Antibody Fv variants against a multi-ubiquitin domain-containing protein from Actinomycetes

Target sequence: MSNTISADQADSRAASAGKPQRSYEIAVNGELSEVQNERMTFDQVVAIAYPVPPGPDTVYTVTFRGAKGRHHEGELAAGESVIVKKKGTAFDVTPTGKS

Starting heavy and light chains, each numbered sequentially: VH: EVKLVESGEGLVKPGGSLKLSCAASGFTLSSSSMSWVRQTPEKRLDWVAYISFSGRSTYYADTVKGRFTISRDNARNTLYLQMSSLKSEDTAMYYCTRYVYGPNGWVMDVWGTGTTVTVSS VL: DIVMTQSQKFMSTSVGDRVSVTCKASQNVDNDLAWYQQKSGQSPKVVIYSASIRASGVPDRFTGSGSGTDFTLTISNVQSEDLAEYFCHQDDDDPETFGGGTKLEIK

Predicted complex (target, then binder):
């Protein structure tokens, strides 16, 4: 069981309009990145790792560690998201083939 | 060796100003997030200010907001705390700290030696 | 602000004993809890982070446990060099906050 929430549930949490948002400091493939969302989706993490995709049909494996919640590490599947800590949550994004 | 050395100690009257420096060696400041943490005479630890690794984000304790400014000079590998409108409750030993990303999380792994600020009439 | 409470200000023990330092958070801080050791005249030094992970160079006799609101630092086979003050620290929510400290005395 992973420490992820569905995209629909995470959207309601981001609806706190009008307050200054805190930044979150994460690592993606060992490189620090500063993001503005506590909830990070599969697609967002992949886009940080590979802003120019290696190919049009690339499939990715995403793993995480140091996340908030019951399970601090695991695999992040397509369509899922992870709640990151203010700092220290790390992702590894690996191209694994074509679909 | 990774080291942090604070300087700028002083005895200041209420309402005065002081600028603290934190010289880093053994690592590059632009690759790390940093804080100032102070320890009161009663030994209480109070977080004061934070700057993100990119330098784009800064955060302050409510008790110092509007009076203190954290900044850094990457060319000098030095972190600063500009303090103004000083109050007696700002009297403390001031430490700079480095956060490190590790395989299992994020932690303040290096603390400086500390520099004393005394605010007294 | 999240209040971190260390209910014991002082603890006495003997070399070879096992001692537990407790810390209670006023709200859930997940595992975003660290323990710092401060010896007299020195700056703090991290011992445990992420509730249970030993920092580099920290002896195996130091263990951290707990999650959520209740946390414990356990020192087994206490040694004379463990004489120090111990602070818990949370960074789950702003501002970061520290416990009031527990001073460990070795007889």
């Amino acid at each position: 069981m992973s420490n992820t929430i569905s995209a629909d549930q995470a959207d309601s949490r981001a609806a706190s309009a009008g307050k200054p948002q805190r930044s979150y400091e994460i690592a993606v493939n060992g490189e620090l990145s500063e993001v503005q969302n506590e909830r990070m989706t599969f697609d967002q993490v992949v886009a940080i790792a590979y802003p120019v995709p290696p190919g049009p049909d690339t499939v990715y494996t995403v793993t995480f560690r140091g996340a908030k919640g019951r399970h601090h590490e695991g695999e992040l599947a397509a369509g899922e998201s992870v709640i990151v800590k203010k700092k220290g949550t790390a992702f590894d994004v690996t191209p694994t083939g074509k679909s | 060796e990774v080291k942090l050395v604070e300087s700028g100690e002083g005895l200041v009257k209420p309402g005065g100003s002081l600028k603290l420096s934190c010289a880093a060696s053994g690592f590059t400041l632009s690759s790390s997030s940093m804080s100032w943490v102070r320890q009161t005479p009663e030994k209480r630890l109070d977080w004061v200010a934070y700057i993100s690794f990119s330098g784009r984000s800064t955060y302050y304790a409510d008790t110092v907001k509007g009076r203190f400014t954290i900044s850094r000079d990457n060319a000098r590998n030095t972190l600063y705390l500009q303090m103004s409108s000083l109050k007696s409750e700002d009297t403390a030993m001031y430490y700079c700290t480095r956060y490190v990303y590790g395989p299992n999380g994020w932690v303040m792994d290096v603390w400086g030696t500390g520099t004393t600020v005394t605010v007294s009439s | 602000d999240i209040v971190m409470t260390q209910s014991q200000k002082f603890m006495s023990t003997s070399v070879g004993d096992r001692v537990s330092v407790t810390c209670k958070a006023s709200q859930n801080v997940d595992n975003d809890l660290a323990w710092y050791q401060q010896k007299s005249g020195q700056s703090p030094k991290v011992v445990i982070y992420s509730a249970s992970i030993r920092a580099s160079g920290v002896p195996d006799r130091f263990t951290g446990s707990g999650s959520g609101t209740d946390f414990t630092l356990t020192i087994s086979n206490v040694q004379s060099e463990d004489l120090a003050e111990y602070f818990c620290h949370q960074d789950d929510d702003d501002p970061e906050t520290f416990g009031g400290g527990t001073k460990l005395e070795i007889k």

All structures and binding effects here are computed estimates that would need confirming by experiment.

1. Carrying light p.Asp94Glu, the binder is predicted to bind less well than the starting template. In CDR-L3, Asp94 forms salt bridges with target Arg22 and Lys86, while the longer glutamate keeps only the first. Light Asp93 picks up Lys86 but light Asp91 loses it, so conserving charge does not conserve the network.

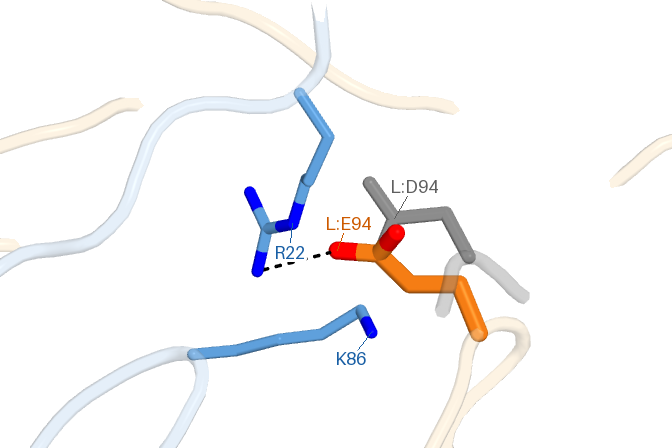
Light p.Asp94Glu beside target Arg22 and Lys86, with the old side chain gray, the new one orange and target residues blue. In every panel, a dashed line is a polar contact in that particular model; the description keeps to bonds found in a majority of the models.

2. I'd call heavy p.Ser52Met/heavy p.Phe53Ser/light p.Asp30Ser a clear loser for predicted binding. In CDR-H2, Met52 replaces a hydrogen bond to target Glu34 with packing, and Ser53 bonds to target Glu25 but gives up the ring's broad contact with Glu25 and Leu32 through Glu34. In CDR-L1, Ser30 loses the bond to the target's Gly69 backbone. The pose also shifts.

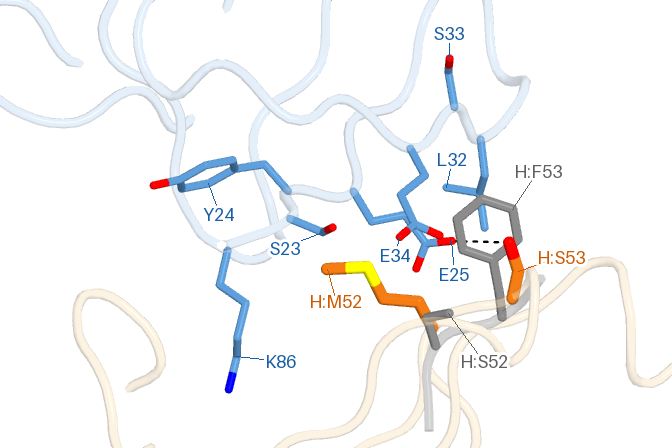
Heavy p.Ser52Met/p.Phe53Ser near target Glu25, Leu32 and Glu34.

3. Modelled binding with heavy p.Ser52Arg/heavy p.Ser57Asp/light p.Asp94Val worsens sharply, and no reliable complex emerges. Both template serines hydrogen-bond to target Glu34. Arginine may be too bulky there and aspartate may repel the glutamate, while valine cannot form Asp94's salt bridges.

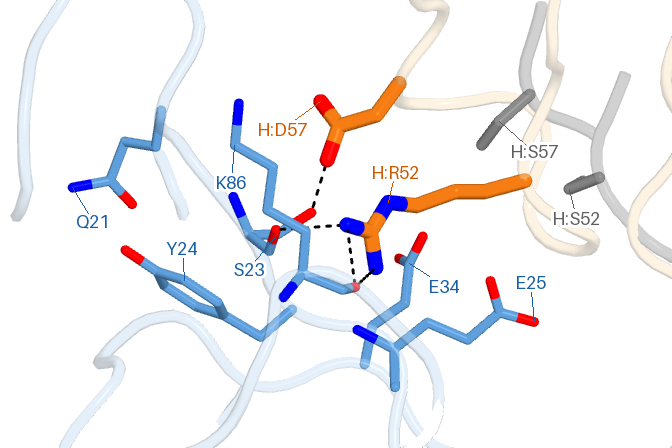
Heavy p.Ser52Arg/p.Ser57Asp with target Ser23, Glu25 and Glu34.

4. Predicted annotation for heavy p.Ser31Tyr/heavy p.Tyr99Phe/heavy p.Tyr101Trp/light p.Asp94Leu: strongly affinity-reducing. Position 31 in CDR-H1 still only grazes target Leu32. In CDR-H3, Phe99 stays against target Lys87, and Trp101 packs more widely but loses the hydrogen bond to target Arg65. Leu94 abandons both salt bridges. The lost polar contacts probably outweigh the added packing.

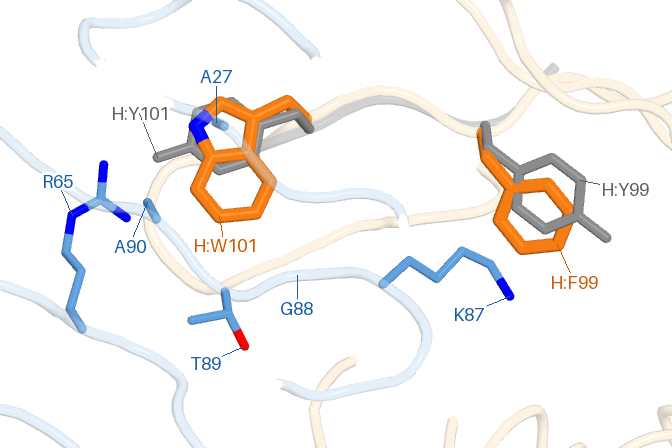
Heavy p.Tyr99Phe/p.Tyr101Trp near target Arg65, Lys87 and Ala90, with the old binder laid onto the new pose.

5. The grip of the heavy p.Ser52Thr variant is predicted to tighten. Threonine keeps the hydrogen bond to target Glu34 and adds packing on Glu25 and Glu34, while heavy Phe53 gains a backbone bond to Glu25. The extra methyl seems to fill space without sacrificing the hydroxyl. This becomes the template.

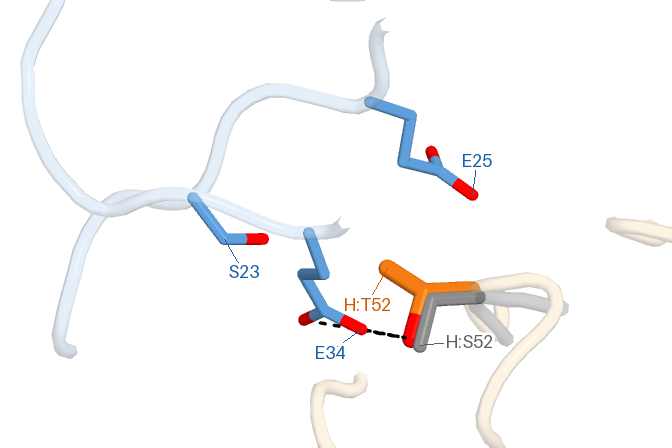
Heavy p.Ser52Thr beside target Glu25 and Glu34.

6. Carrying heavy p.Ser57Asn/heavy p.Asn104Phe/light p.Asp94Glu, the binder is impaired in predicted binding. Asn57 keeps the bond to target Glu34 and adds Ser23, but Phe104 in CDR-H3 loses even asparagine's faint contact. Glu94 merely packs on target Lys86, and light Asp92 loses target Lys68. Those two missing salt bridges may explain the decline.

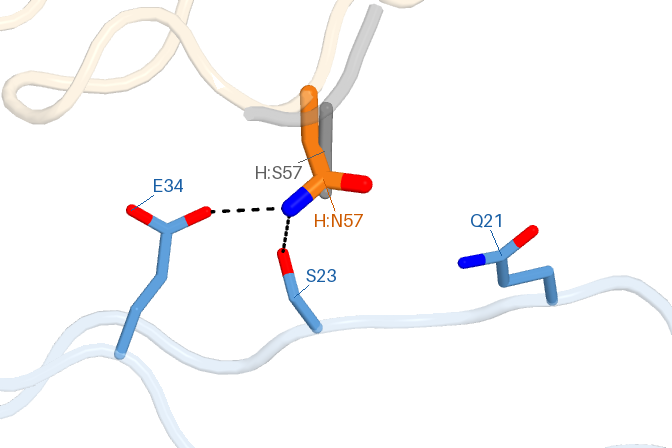
Heavy p.Ser57Asn near target Ser23 and Glu34.

7. I'd call heavy p.Ser33Ala/light p.Asp30Tyr/light p.Asp92Tyr a predicted loser against the template. Ala33 in CDR-H1 cannot keep serine's hydrogen bond to target Glu25. Both tyrosines pack on target His72 and bond to the Gly69 backbone, at the expense of Asp30's bond to His72 and Asp92's salt bridge to Lys68.

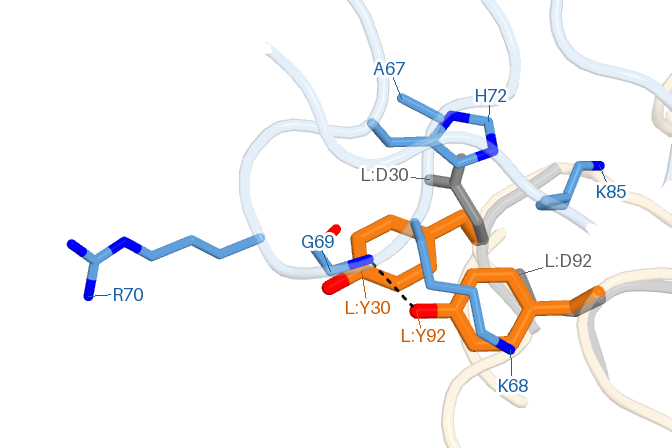
Light p.Asp30Tyr/p.Asp92Tyr near target Lys68, Gly69 and His72, with the old binder laid onto the new pose.

8. Computed binding with light p.Asp30Tyr alone worsens. The ring keeps the bond to the target's Gly69 backbone but trades the His72 hydrogen bond for packing. Heavy Ser57 and Tyr59 also lose bonds to target Glu34 and Ser23, suggesting that on this template the cost spreads across the interface.

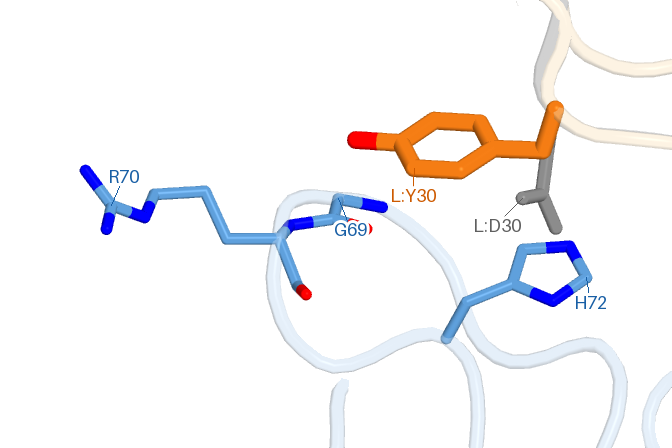
Light p.Asp30Tyr beside target Gly69 and His72, with the old binder laid onto the new pose.

9. Predicted annotation for heavy p.Phe53Ser/heavy p.Tyr59His/light p.Asp91Gln: strongly affinity-reducing, with no dependable pose. The template uses Phe53 to cover the target strands around Leu32, Tyr59 to engage target Arg22 and Ser23, and Asp91 to pair with target Lys86 and Lys87. Altering all three anchors is probably too much.

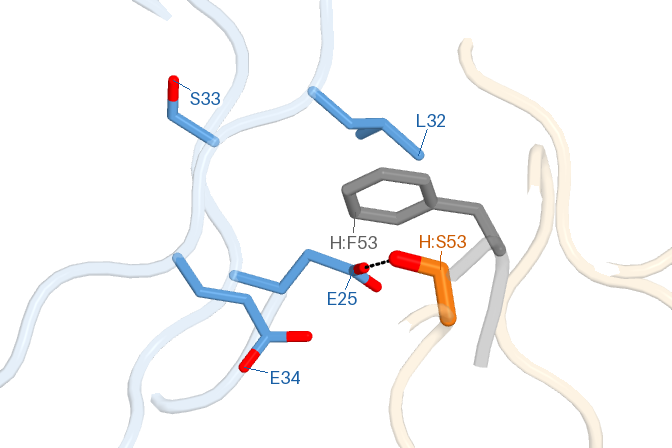
Heavy p.Phe53Ser with target Glu25, Leu32, Ser33 and Glu34.

10. The modelled grip of the heavy p.Ser57Asn/heavy p.Trp106Arg/light p.Asp30Tyr/light p.Asp94Glu variant tightens. Asn57 bonds to target Ser23 instead of Glu34, and Tyr30 packs on target His72. Glu94 now bridges target Lys86 and Lys87, and heavy Tyr59 packs on both. In CDR-H3, Arg106 retains only Gly88 of tryptophan's packing partners and puts a like charge near target Lys87, which does not explain a gain. The other three substitutions appeared in weaker variants, so context evidently matters. All four enter the template.

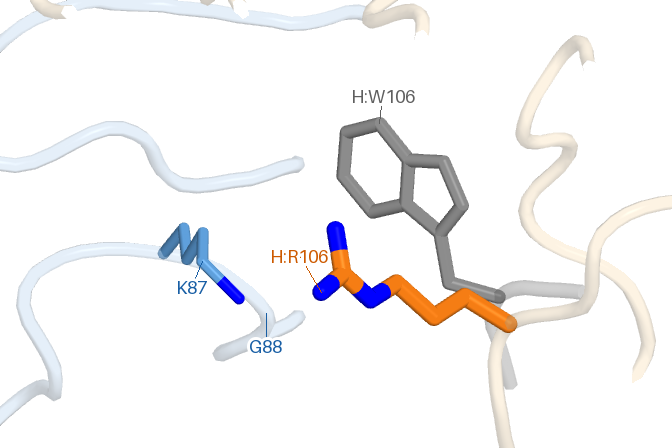
Heavy p.Trp106Arg near target Lys87 and Gly88, with the old binder laid onto the new pose.

11. Carrying heavy p.Ser33Lys/heavy p.Arg56Asn/heavy p.Tyr101Ala/light p.Asp32Thr, the binder is severely impaired in predicted binding and cannot be placed reliably. In the template, these positions hold target Glu25, Glu34, the patch around Ala27, and His72 and Lys85, respectively. Losing the ring and the acid is plausibly costly, though neither is tested alone.

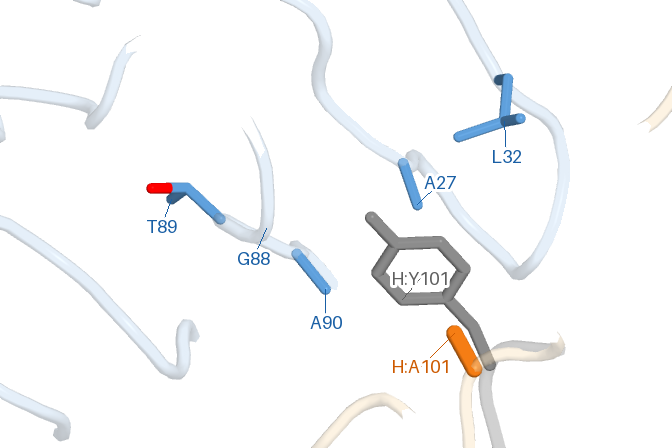
Heavy p.Tyr101Ala near target Ala27, Leu32 and Ala90, with the variant laid onto the earlier pose.

12. I'd call heavy p.Tyr101His/light p.Asn31Leu/light p.Asp32Tyr a loser for expected binding. The smaller His101 keeps target Ala27 and Leu32 but loses Gly88 and Ala90. In CDR-L1, Leu31 drops the hydrogen bond to target Glu73, and Tyr32 engages target Gly66 and His72 but forfeits the Lys85 salt bridge.

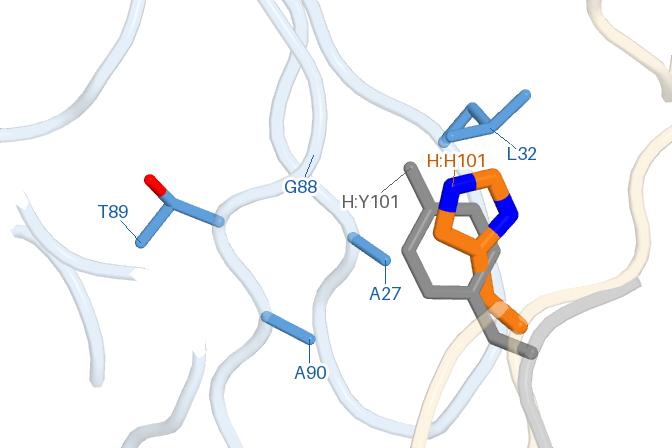
Heavy p.Tyr101His near target Ala27, Leu32, Gly88 and Ala90.

13. Predicted binding with heavy p.Tyr59Arg/heavy p.Asn104Ser/light p.Asp32Asn worsens greatly, leaving no trustworthy pose. Tyr59 rests on target Lys86 and Lys87, where arginine would likely be repelled, and Asn32 lacks the charge that pairs with target Lys85. Asn104 has only a marginal contact to lose.

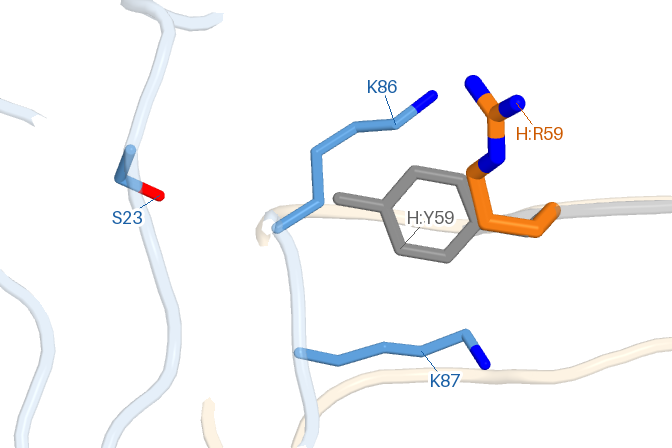
Heavy p.Tyr59Arg near target Lys86 and Lys87, with the variant laid onto the earlier pose.

14. Computed annotation for heavy p.Arg56Gln/heavy p.Tyr59Arg/heavy p.Tyr101Met/light p.Asp92Arg: strongly affinity-reducing. Gln56 still packs on target Glu34, but Met101 loses target Leu32 and Arg59 gives up its packing on the lysines. Arg92 bonds to the target's Ala67 backbone yet replaces the Lys85 salt bridge with adjacent positive charges, a likely penalty.

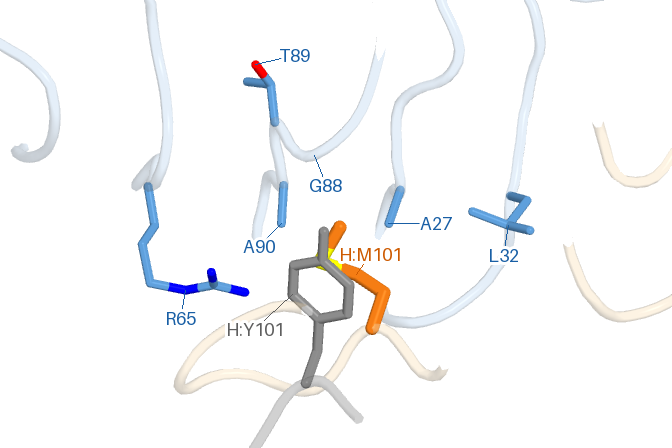
Heavy p.Tyr101Met near target Ala27, Leu32, Gly88 and Ala90.

15. The grip of the heavy p.Ser31Asp/light p.Asp92Tyr/light p.Pro95Ile variant is expected to tighten. Tyr92 exchanges the salt bridge to target Lys85 for packing on His72 and Lys85 and a bond to the Gly69 backbone. Light Tyr30 gains contacts with target Gly69 and Arg70, though light Glu94 loses its Lys87 salt bridge. Asp31 only brushes the target and Ile95 makes no lasting contact, so Tyr92 is a plausible but unproven driver. All three are kept.

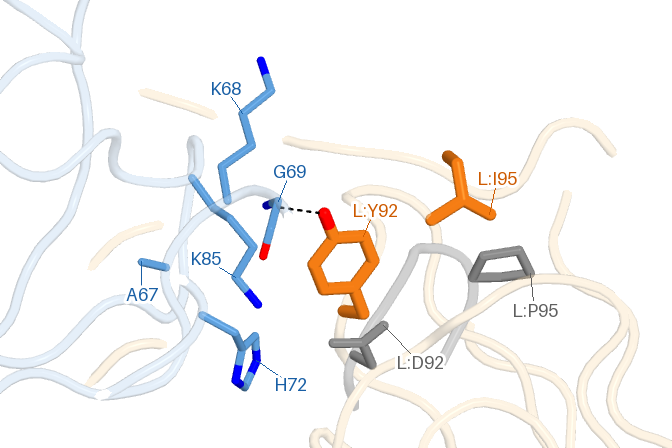
Light p.Asp92Tyr/p.Pro95Ile with target Gly69, His72 and Lys85.

Variant 15 is the best overall, with far better predicted binding than the start and a confidently modelled interface. It carries heavy p.Ser31Asp/p.Ser52Thr/p.Ser57Asn/p.Trp106Arg and light p.Asp30Tyr/p.Asp92Tyr/p.Asp94Glu/p.Pro95Ile.

Final sequences: VH: EVKLVESGEGLVKPGGSLKLSCAASGFTLSDSSMSWVRQTPEKRLDWVAYITFSGRNTYYADTVKGRFTISRDNARNTLYLQMSSLKSEDTAMYYCTRYVYGPNGRVMDVWGTGTTVTVSS VL: DIVMTQSQKFMSTSVGDRVSVTCKASQNVYNDLAWYQQKSGQSPKVVIYSASIRASGVPDRFTGSGSGTDFTLTISNVQSEDLAEYFCHQDYDEIETFGGGTKLEIK

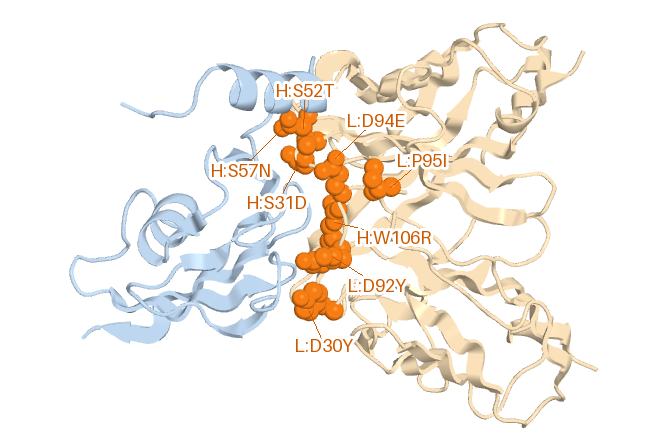
The final complex, with the target pale blue, the binder pale orange and side chains that differ from the start as orange spheres.

Around target Glu25 and Glu34, the predictions favor hydroxyl donors at heavy Ser33, Tyr50, Thr52 and Ser54, with threonine at 52 the only gain shown in isolation. They favor aromatic rings at heavy Phe53 and Tyr101 over the target strands bearing Leu32 and Ala27. Target Lys85 through Lys87 suit acids at light 32, 91, 94 and 96, with heavy Tyr59 packed alongside. Tyrosines at light 30 and 92 suit the target's Gly69 to His72 loop, but only in the later setting, and Glu94 likewise depends on context.

The predictions disfavor long side chains at heavy 52, replacing the rings at heavy 53, 59 or 101, and removing the acid at light 32, 91 or 94. They also discourage new positive charge near the target's lysines, with heavy Arg106 an unexplained exception. Most of these cautions rest on combined substitutions.